The target is toluene monooxygenase from Nostocales, possibly a single domain of it: MATIPLMAGFRGDFALILAFVENTDTMDVVAQKVAHHVIGKRLPSKKASMKVKHNERVLESHVTVAQANIQPQDYIEVFYDE

We start from this antibody Fv, its heavy (H:) and light (L:) chains each numbered sequentially: VH: QVQLQESGPGLVKPSETLSLTCTVSGFSIKSYLWHWVRQAPGKGLEWLGVIFYRGHTSYNTPFTSRLTISVDTSKNQFSLKLSSVTAADTAVYYCARSSSGYFDHWGQGTLVTVSS VL: EIVLTQSPDFQSVTPKEKVTITCRASQSIGNYLHWYQQKPDQSPKLLIKHATTLESGIPSRFSGSGSGTDFTLTINSLEAEDAATYYCQQFFSLPLTFGQGTKLEIK

The predicted pose of the binder on its target:
Amino acid sequence: MATIPLMAGFRGDFALILAFVENTDTMDVVAQKVAHHVIGKRLPSKKASMKVKHNERVLESHVTVAQANIQPQDYIEVFYDE
Amino acid sequence: QVQLQESGPGLVKPSETLSLTCTVSGFSIKSYLWHWVRQAPGKGLEWLGVIFYRGHTSYNTPFTSRLTISVDTSKNQFSLKLSSVTAADTAVYYCARSSSGYFDHWGQGTLVTVSS
Amino acid sequence: EIVLTQSPDFQSVTPKEKVTITCRASQSIGNYLHWYQQKPDQSPKLLIKHATTLESGIPSRFSGSGSGTDFTLTINSLEAEDAATYYCQQFFSLPLTFGQGTKLEIK
């Protein structure tokens, strides 16, 4: 279990943010950690699940950071699945 | 092979806007993170900011009011605009690509002189 | 902001000697420290990534060590072509920062 920094952008936001995640976090947990920086501050919450995109691939919600081979300082995009 | 190349005017008047474009060839700008870094003559490296191709940015604190980084995916380019320049903005400007936190490719750099 | 302090600022060195350059971070940054070489009028060139991993194509005389706050770049047997300025760089936190540089010259 290791804490790694990721670069993240929430779709609809303007900022590229730095989020700290665990390599054992699922994409659901990663999305929640990224949303914490944005939702309820710059963007409203929605009644939809969130998705994570890495290297132009949308990852399944139960996939972990380690399983996706996401490296420290990689970028991810988070968005509502609408 | 991946290449980054800076282009733009080498001379800018004080108070005007410095504008540069980085053209990326051999790879899609839709992957990786894209940065501007500068180096004043005889000085060290100074990070300016970063962009993700969908438009998300982060800027170094001294530049937040003057710096805009943008991307044009159809041209595979990203750009820098630095407003209200002074002699202190004279530097070699580099575009660079990062993966996993380090810069693995750099442009050759372009000197921009701000003449009073 | 994370300040990276390199030592020494300047060193005059003899070929075939072992050279050590240090970088100290103002707070723990894990292994998210990278080393670059810059020759006059050239772009920086990546040497070491993540404190210890040698970049492809870089001679094995270069190595990196350390974690947390104290990092070292070592040139095991200096070649004349290694005369350059060396920078450490962190991307553990924003803003991204560089050390002030260490210039190596040949005696």
């Amino acid at each position: 279990m290791a804490t790694i920094p990721l670069m993240a952008g929430f779709r609809g936001d303007f900022a590229l943010i730095l989020a700290f995640v665990e390599n054992t976090d699922t994409m659901d947990v990663v999305a929640q950690k990224v949303a914490h920086h944005v939702i309820g501050k710059r963007l409203p919450s929605k009644k939809a699940s969130m998705k994570v995109k890495h290297n132009e691939r949308v990852l399944e919600s139960h996939v972990t950071v380690a399983q996706a081979n996401i490296q420290p300082q990689d970028y991810i995009e988070v968005f509502y699945d609408e | 092979q991946v290449q980054l190349q800076e282009s733009g005017p080498g001379l800018v008047k004080p108070s005007e806007t410095l504008s540069l474009t980085c053209t990326v060839s051999g790879f899609s700008i839709k992957s990786y993170l894209w940065h501007w870094v500068r180096q004043a003559p005889g000085k060290g490296l100074e990070w300016l900011g970063v962009i993700f191709y969908r438009g998300h940015t982060s800027y170094n604190t001294p530049f937040t009011s003057r710096l805009t980084i943008s991307v044009d995916t159809s041209k595979n380019q990203f750009s820098l605009k630095l407003s209200s320049v002074t002699a202190a903005d004279t530097a070699v400007y580099y575009c660079a690509r990062s993966s996993s936190g380090y810069f693995d490719h750099w442009g050759q750099g372009t000197l921009v002189t701000v003449s009073s | 902001e994370i300040v990276l302090t390199q030592s020494p600022d300047f060193q005059s060195v003899t070929p075939k000697e072992k050279v050590t350059i240090t970088c100290r971070a103002s707070q723990s940054i894990g292994n998210y420290l990278h080393w670059y070489q810059q020759k006059p009028d050239q772009s920086p060139k990546l040497l070491i990534k993540h404190a210890t991993t040698l970049e492809s194509g870089i001679p094995s005389r270069f190595s990196g060590s350390g974690s947390g706050t104290d990092f070292t770049l070592t040139i095991n047997s200096l070649e004349a072509e290694d005369a350059a300025t060396y920078y450490c760089q962190q991307f553990f936190s924003l803003p991204l920062t560089f050390g002030q540089g260490t210039k190596l010259e040949i005696k």

All the structures and outcomes we discuss are predicted computationally, not measured by experiment.

## Design 1

We begin in CDR-L3 with L:F91I and L:L96Y, and the pair ranks better than the start. The isoleucine gives up packing against the target's M7 (target residues carry no prefix) but keeps its packing and backbone hydrogen bond with Q73. Where L:L96 has no lasting contact, tyrosine reaches Q73 and hydrogen-bonds to it. That may outweigh a bond lost between H:Y53 and E56. This design becomes our template, the basis for the next comparison.

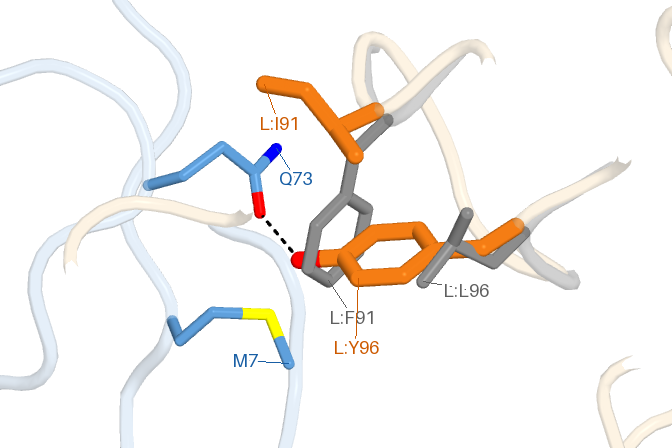
L:F91I and L:L96Y beside M7 and Q73, with old side chains gray, new ones orange and target residues blue. The close-ups each come from a single predicted structure, whose polar contacts are dashed; the description keeps to bonds found in a majority of the models.

## Design 2

H:R54H with L:L94D brings a large predicted loss. In the template, H:R54 forms a salt bridge with E77, and L:L94 rests against M7 and L18. The variant cannot be placed reliably, so we can only suspect a broken bridge and an unwelcome charge among hydrophobic neighbors. We keep the template.

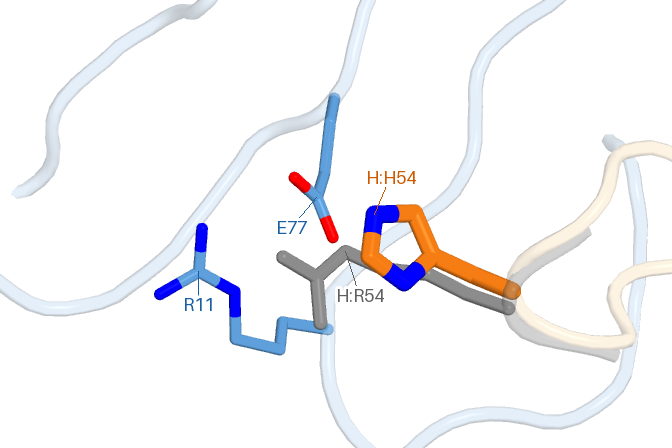
H:R54H with R11 and E77.

## Design 3

Now H:R54H is paired with H:L33F, and the calculation disfavors them. Phenylalanine meets M7, L16 and Y75, just as leucine does. Histidine, however, loses the E77 salt bridge and only grazes Y75, which is a plausible cost. Hydrogen bonds from H:H56 to F10 and from H:S100 to D74 also disappear. Neither mutation is kept.

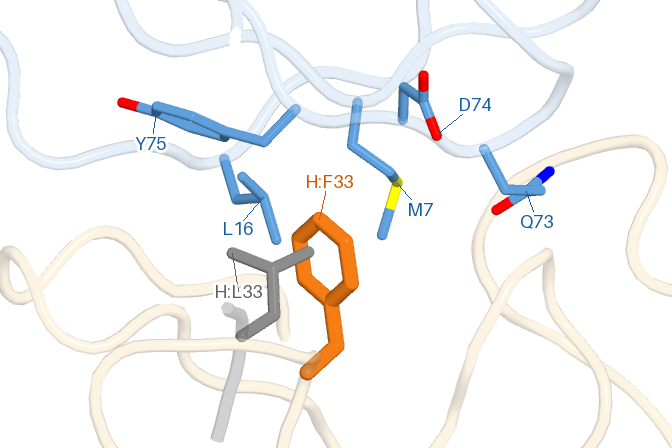
H:L33F among M7, L16, Q73, D74 and Y75.

## Design 4

For H:T57Y with H:S100H, the predicted effect is positive. Notice that both preserve an interaction while adding to it. H:Y57 retains the backbone hydrogen bonds to F14 and L16 and lays its ring against F14. H:H100 still bonds to D74 and now contacts Q71. Elsewhere, H:H56 gains a bond to Y75, while H:L33 leaves L16. We cannot divide the credit, and both mutations join the template.

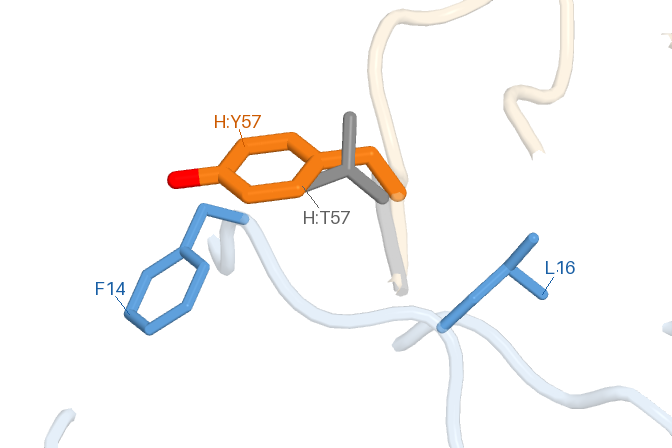
H:T57Y next to F14 and L16.

## Design 5

H:H56S and L:L94V together rank far worse. The histidine nestles among G9, F10, F14, A15 and L16, hydrogen-bonding to Y75 and the backbones of F10 and D13. Serine holds on to only D13 and L16, and the shorter valine no longer reaches L18. Smaller side chains probably leave these sites underfilled, and the template stands.

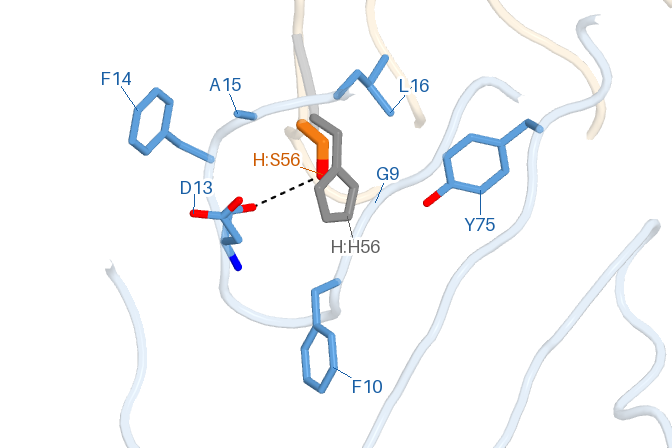
H:H56S with G9, F10, D13 through L16, and Y75.

## Design 6

H:F52D, on its own, is computed to be favorable. Phenylalanine simply leans on Y75, whereas aspartate both touches it and accepts a hydrogen bond, a likely source of the gain. The neighbors adjust too: H:S31 bonds to E56, H:L33 regains L16 and H:Y53 meets Y75, while H:H56 loses its Y75 bond and H:R54 its packing against E77. We carry H:D52 forward.

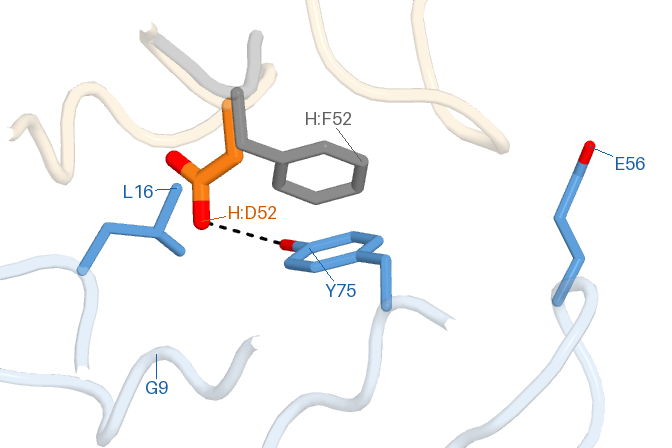
H:F52D with G9, L16, E56 and Y75.

## Design 7

H:H56N with the reversion H:Y57T is strongly disfavored, and we drop it. No dependable pose emerges, but both mutations remove rings that pack around F14 in the template. Since earlier designs dock with H:T57, losing the histidine seems the more serious change.

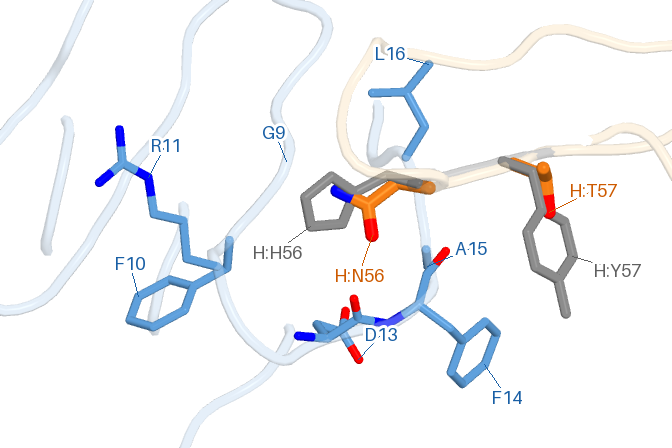
H:H56N and H:Y57T overlaid on the template's pose, near G9 through R11 and D13 through L16.

## Design 8

Combining H:V50D with H:G55W has a strongly negative predicted effect. In the template, H:V50 sits against L16 and H:G55 just brushes F14. Aspartate would put charge on a hydrophobic contact, and tryptophan might crowd the loop, but without a trustworthy structure these remain guesses. Both are set aside.

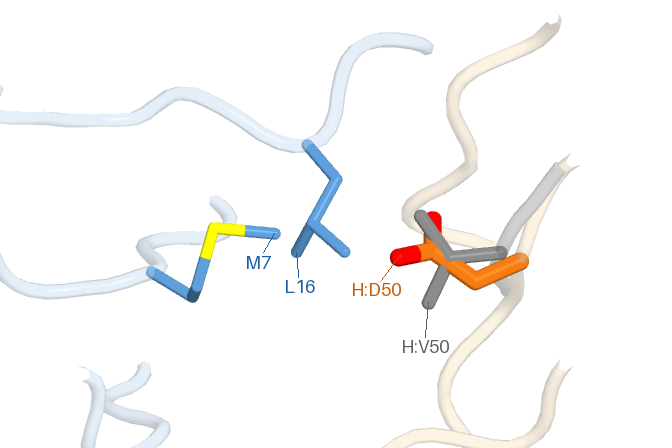
H:V50D on the template's pose, with M7 and L16.

## Design 9

H:R54S alone gives a large predicted loss, so arginine stays. Although it lies against the like-charged R11, it also forms the salt bridge to E77. The serine variant has no reliable placement, and we infer that the bridge and the long side chain are worth more than any relief from repulsion.

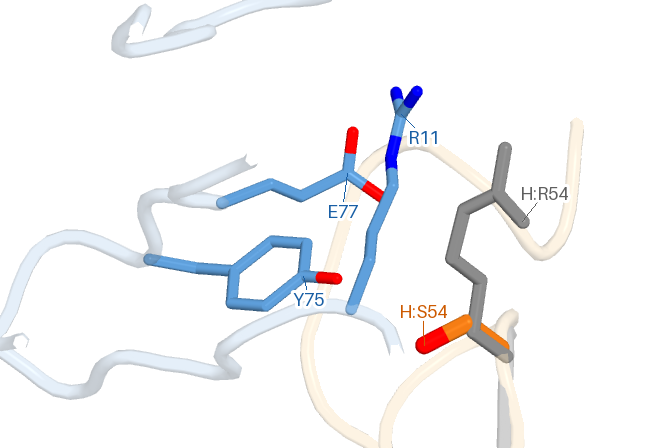
H:R54S superimposed on the template's pose, with R11, Y75 and E77.

## Design 10

H:D52I plus H:H100N is computed to be unfavorable. Isoleucine touches Y75, but its side chain cannot hydrogen-bond. Asparagine trades Q71 and D74 for a bond to the P72 backbone. Among other shifts, H:L33 loses L16 and Y75, and new contacts along CDR-H2 apparently fail to compensate. The template is unchanged.

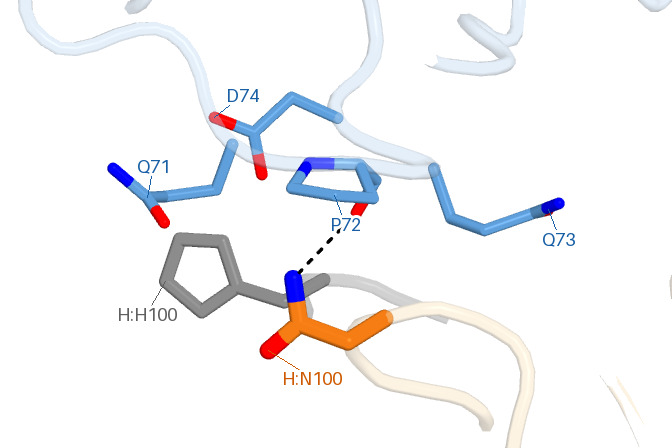
H:H100N beside Q71, P72, Q73 and D74.

## Design 11

With H:R54K and H:G101S, the design ranks much worse and is discarded. Lysine remains near R11 and touches E77, yet forms no salt bridge, so positive charge alone may not suffice. Serine presses on Q73, which glycine only skims, and could also contribute.

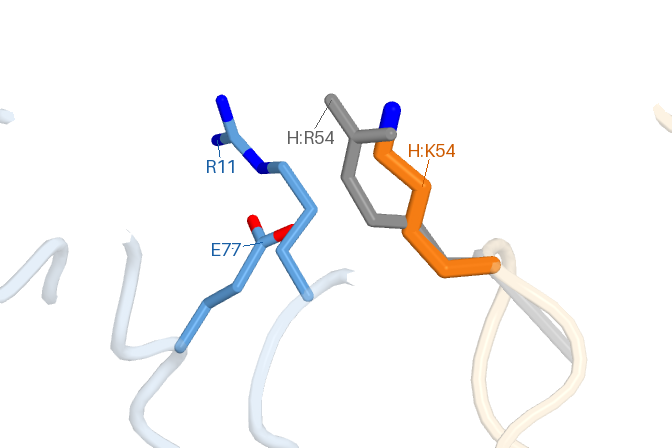
H:R54K with R11 and E77.

## Design 12

H:S31R and L:F92E leave the ranking essentially unchanged. Arginine replaces a hydrogen bond to E56 with packing against N55 and E56. Glutamate gives up the packing on F20, making only glancing contact with it, L18 and Q73. Both positions may be tolerant, or the effects may cancel. We stay with the template.

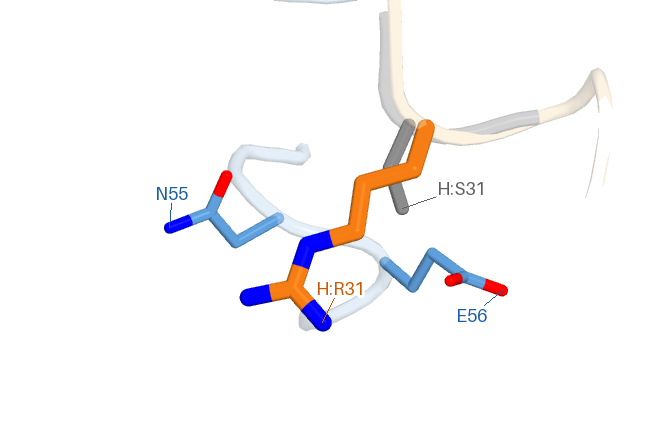
H:S31R near N55 and E56.

## Design 13

The calculation strongly disfavors the single mutation L:Y32K. The template's tyrosine lies against P5 and P72, and aromatic rings make good partners for proline. The variant's pose is uncertain, but a flexible, charged lysine presumably cannot replace that flat surface. Tyrosine remains.

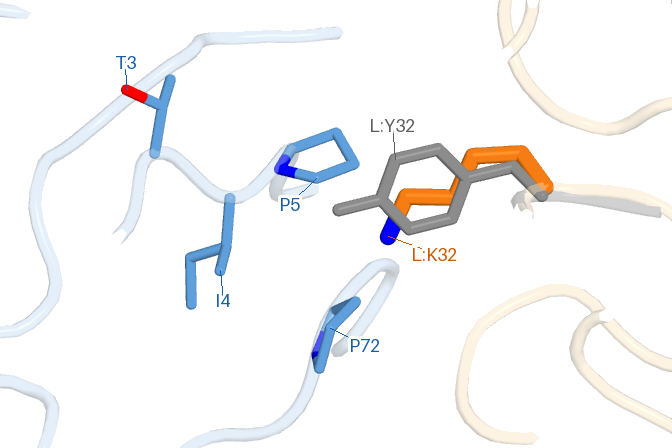
L:Y32K laid over the template's pose, with T3, I4, P5 and P72.

## Design 14

H:D52N with H:Y57T produces a predicted loss and is not adopted. Asparagine preserves the Y75 hydrogen bond and adds contact with L16. Threonine keeps the backbone bonds but loses the packing on F14, while H:Y53 stops packing against Y75 and E77. The missing ring, the missing charge or both could be responsible.

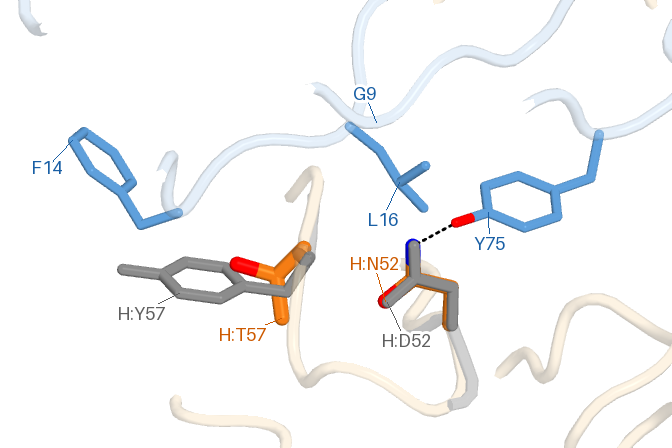
H:D52N and H:Y57T with G9, F14, L16 and Y75.

## Design 15

H:R54S, now alongside L:F92L, again ranks far worse and is not kept. With no credible pose, we cannot tell whether leucine preserves the F20 contact. Removing the arginine that pairs with E77 already causes a large predicted loss by itself, so we learn little about L:F92L.

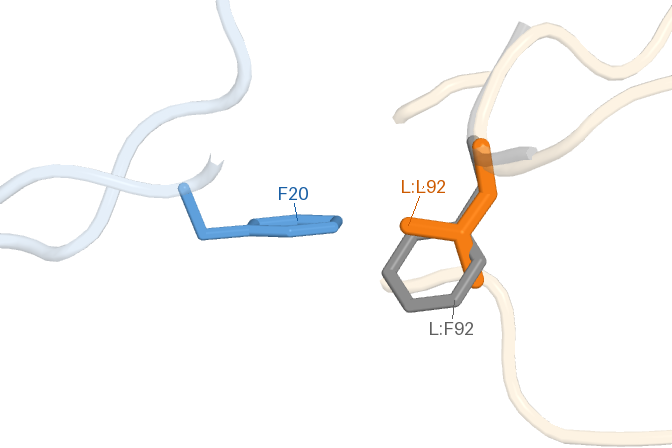
L:F92L on the template's pose, beside F20.

## What the predictions favor

The best overall is design 6, which ranks far better than the start and has a confidently predicted interface. It carries H:F52D, H:T57Y, H:S100H, L:F91I and L:L96Y.

Here is its sequence: VH: QVQLQESGPGLVKPSETLSLTCTVSGFSIKSYLWHWVRQAPGKGLEWLGVIDYRGHYSYNTPFTSRLTISVDTSKNQFSLKLSSVTAADTAVYYCARSSHGYFDHWGQGTLVTVSS VL: EIVLTQSPDFQSVTPKEKVTITCRASQSIGNYLHWYQQKPDQSPKLLIKHATTLESGIPSRFSGSGSGTDFTLTINSLEAEDAATYYCQQIFSLPYTFGQGTKLEIK

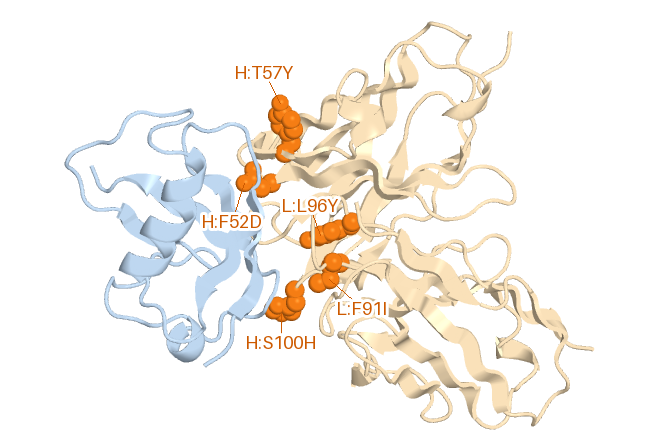
The final complex, with the target pale blue, the binder pale orange and side chains that differ from the start as orange spheres.

So what does this target want? In CDR-H2, the predictions favor arginine at H:54 to pair with E77, histidine at H:56 to fit against the stretch from G9 to L16, and aspartate at H:52 to hydrogen-bond with Y75. On the light chain, they favor tyrosine at L:32 against the prolines. Paired mutations also support H:Y57 on F14, H:H100 at Q71 and D74, and L:I91 with L:Y96 around Q73.

The calculations argue against replacing H:R54 or putting lysine at L:32. With less certainty, because the mutations come in pairs, they discourage shrinking H:H56, enlarging the glycines at H:55 and H:101, and placing acids at H:50 or L:94, where hydrophobic side chains meet L16 and M7.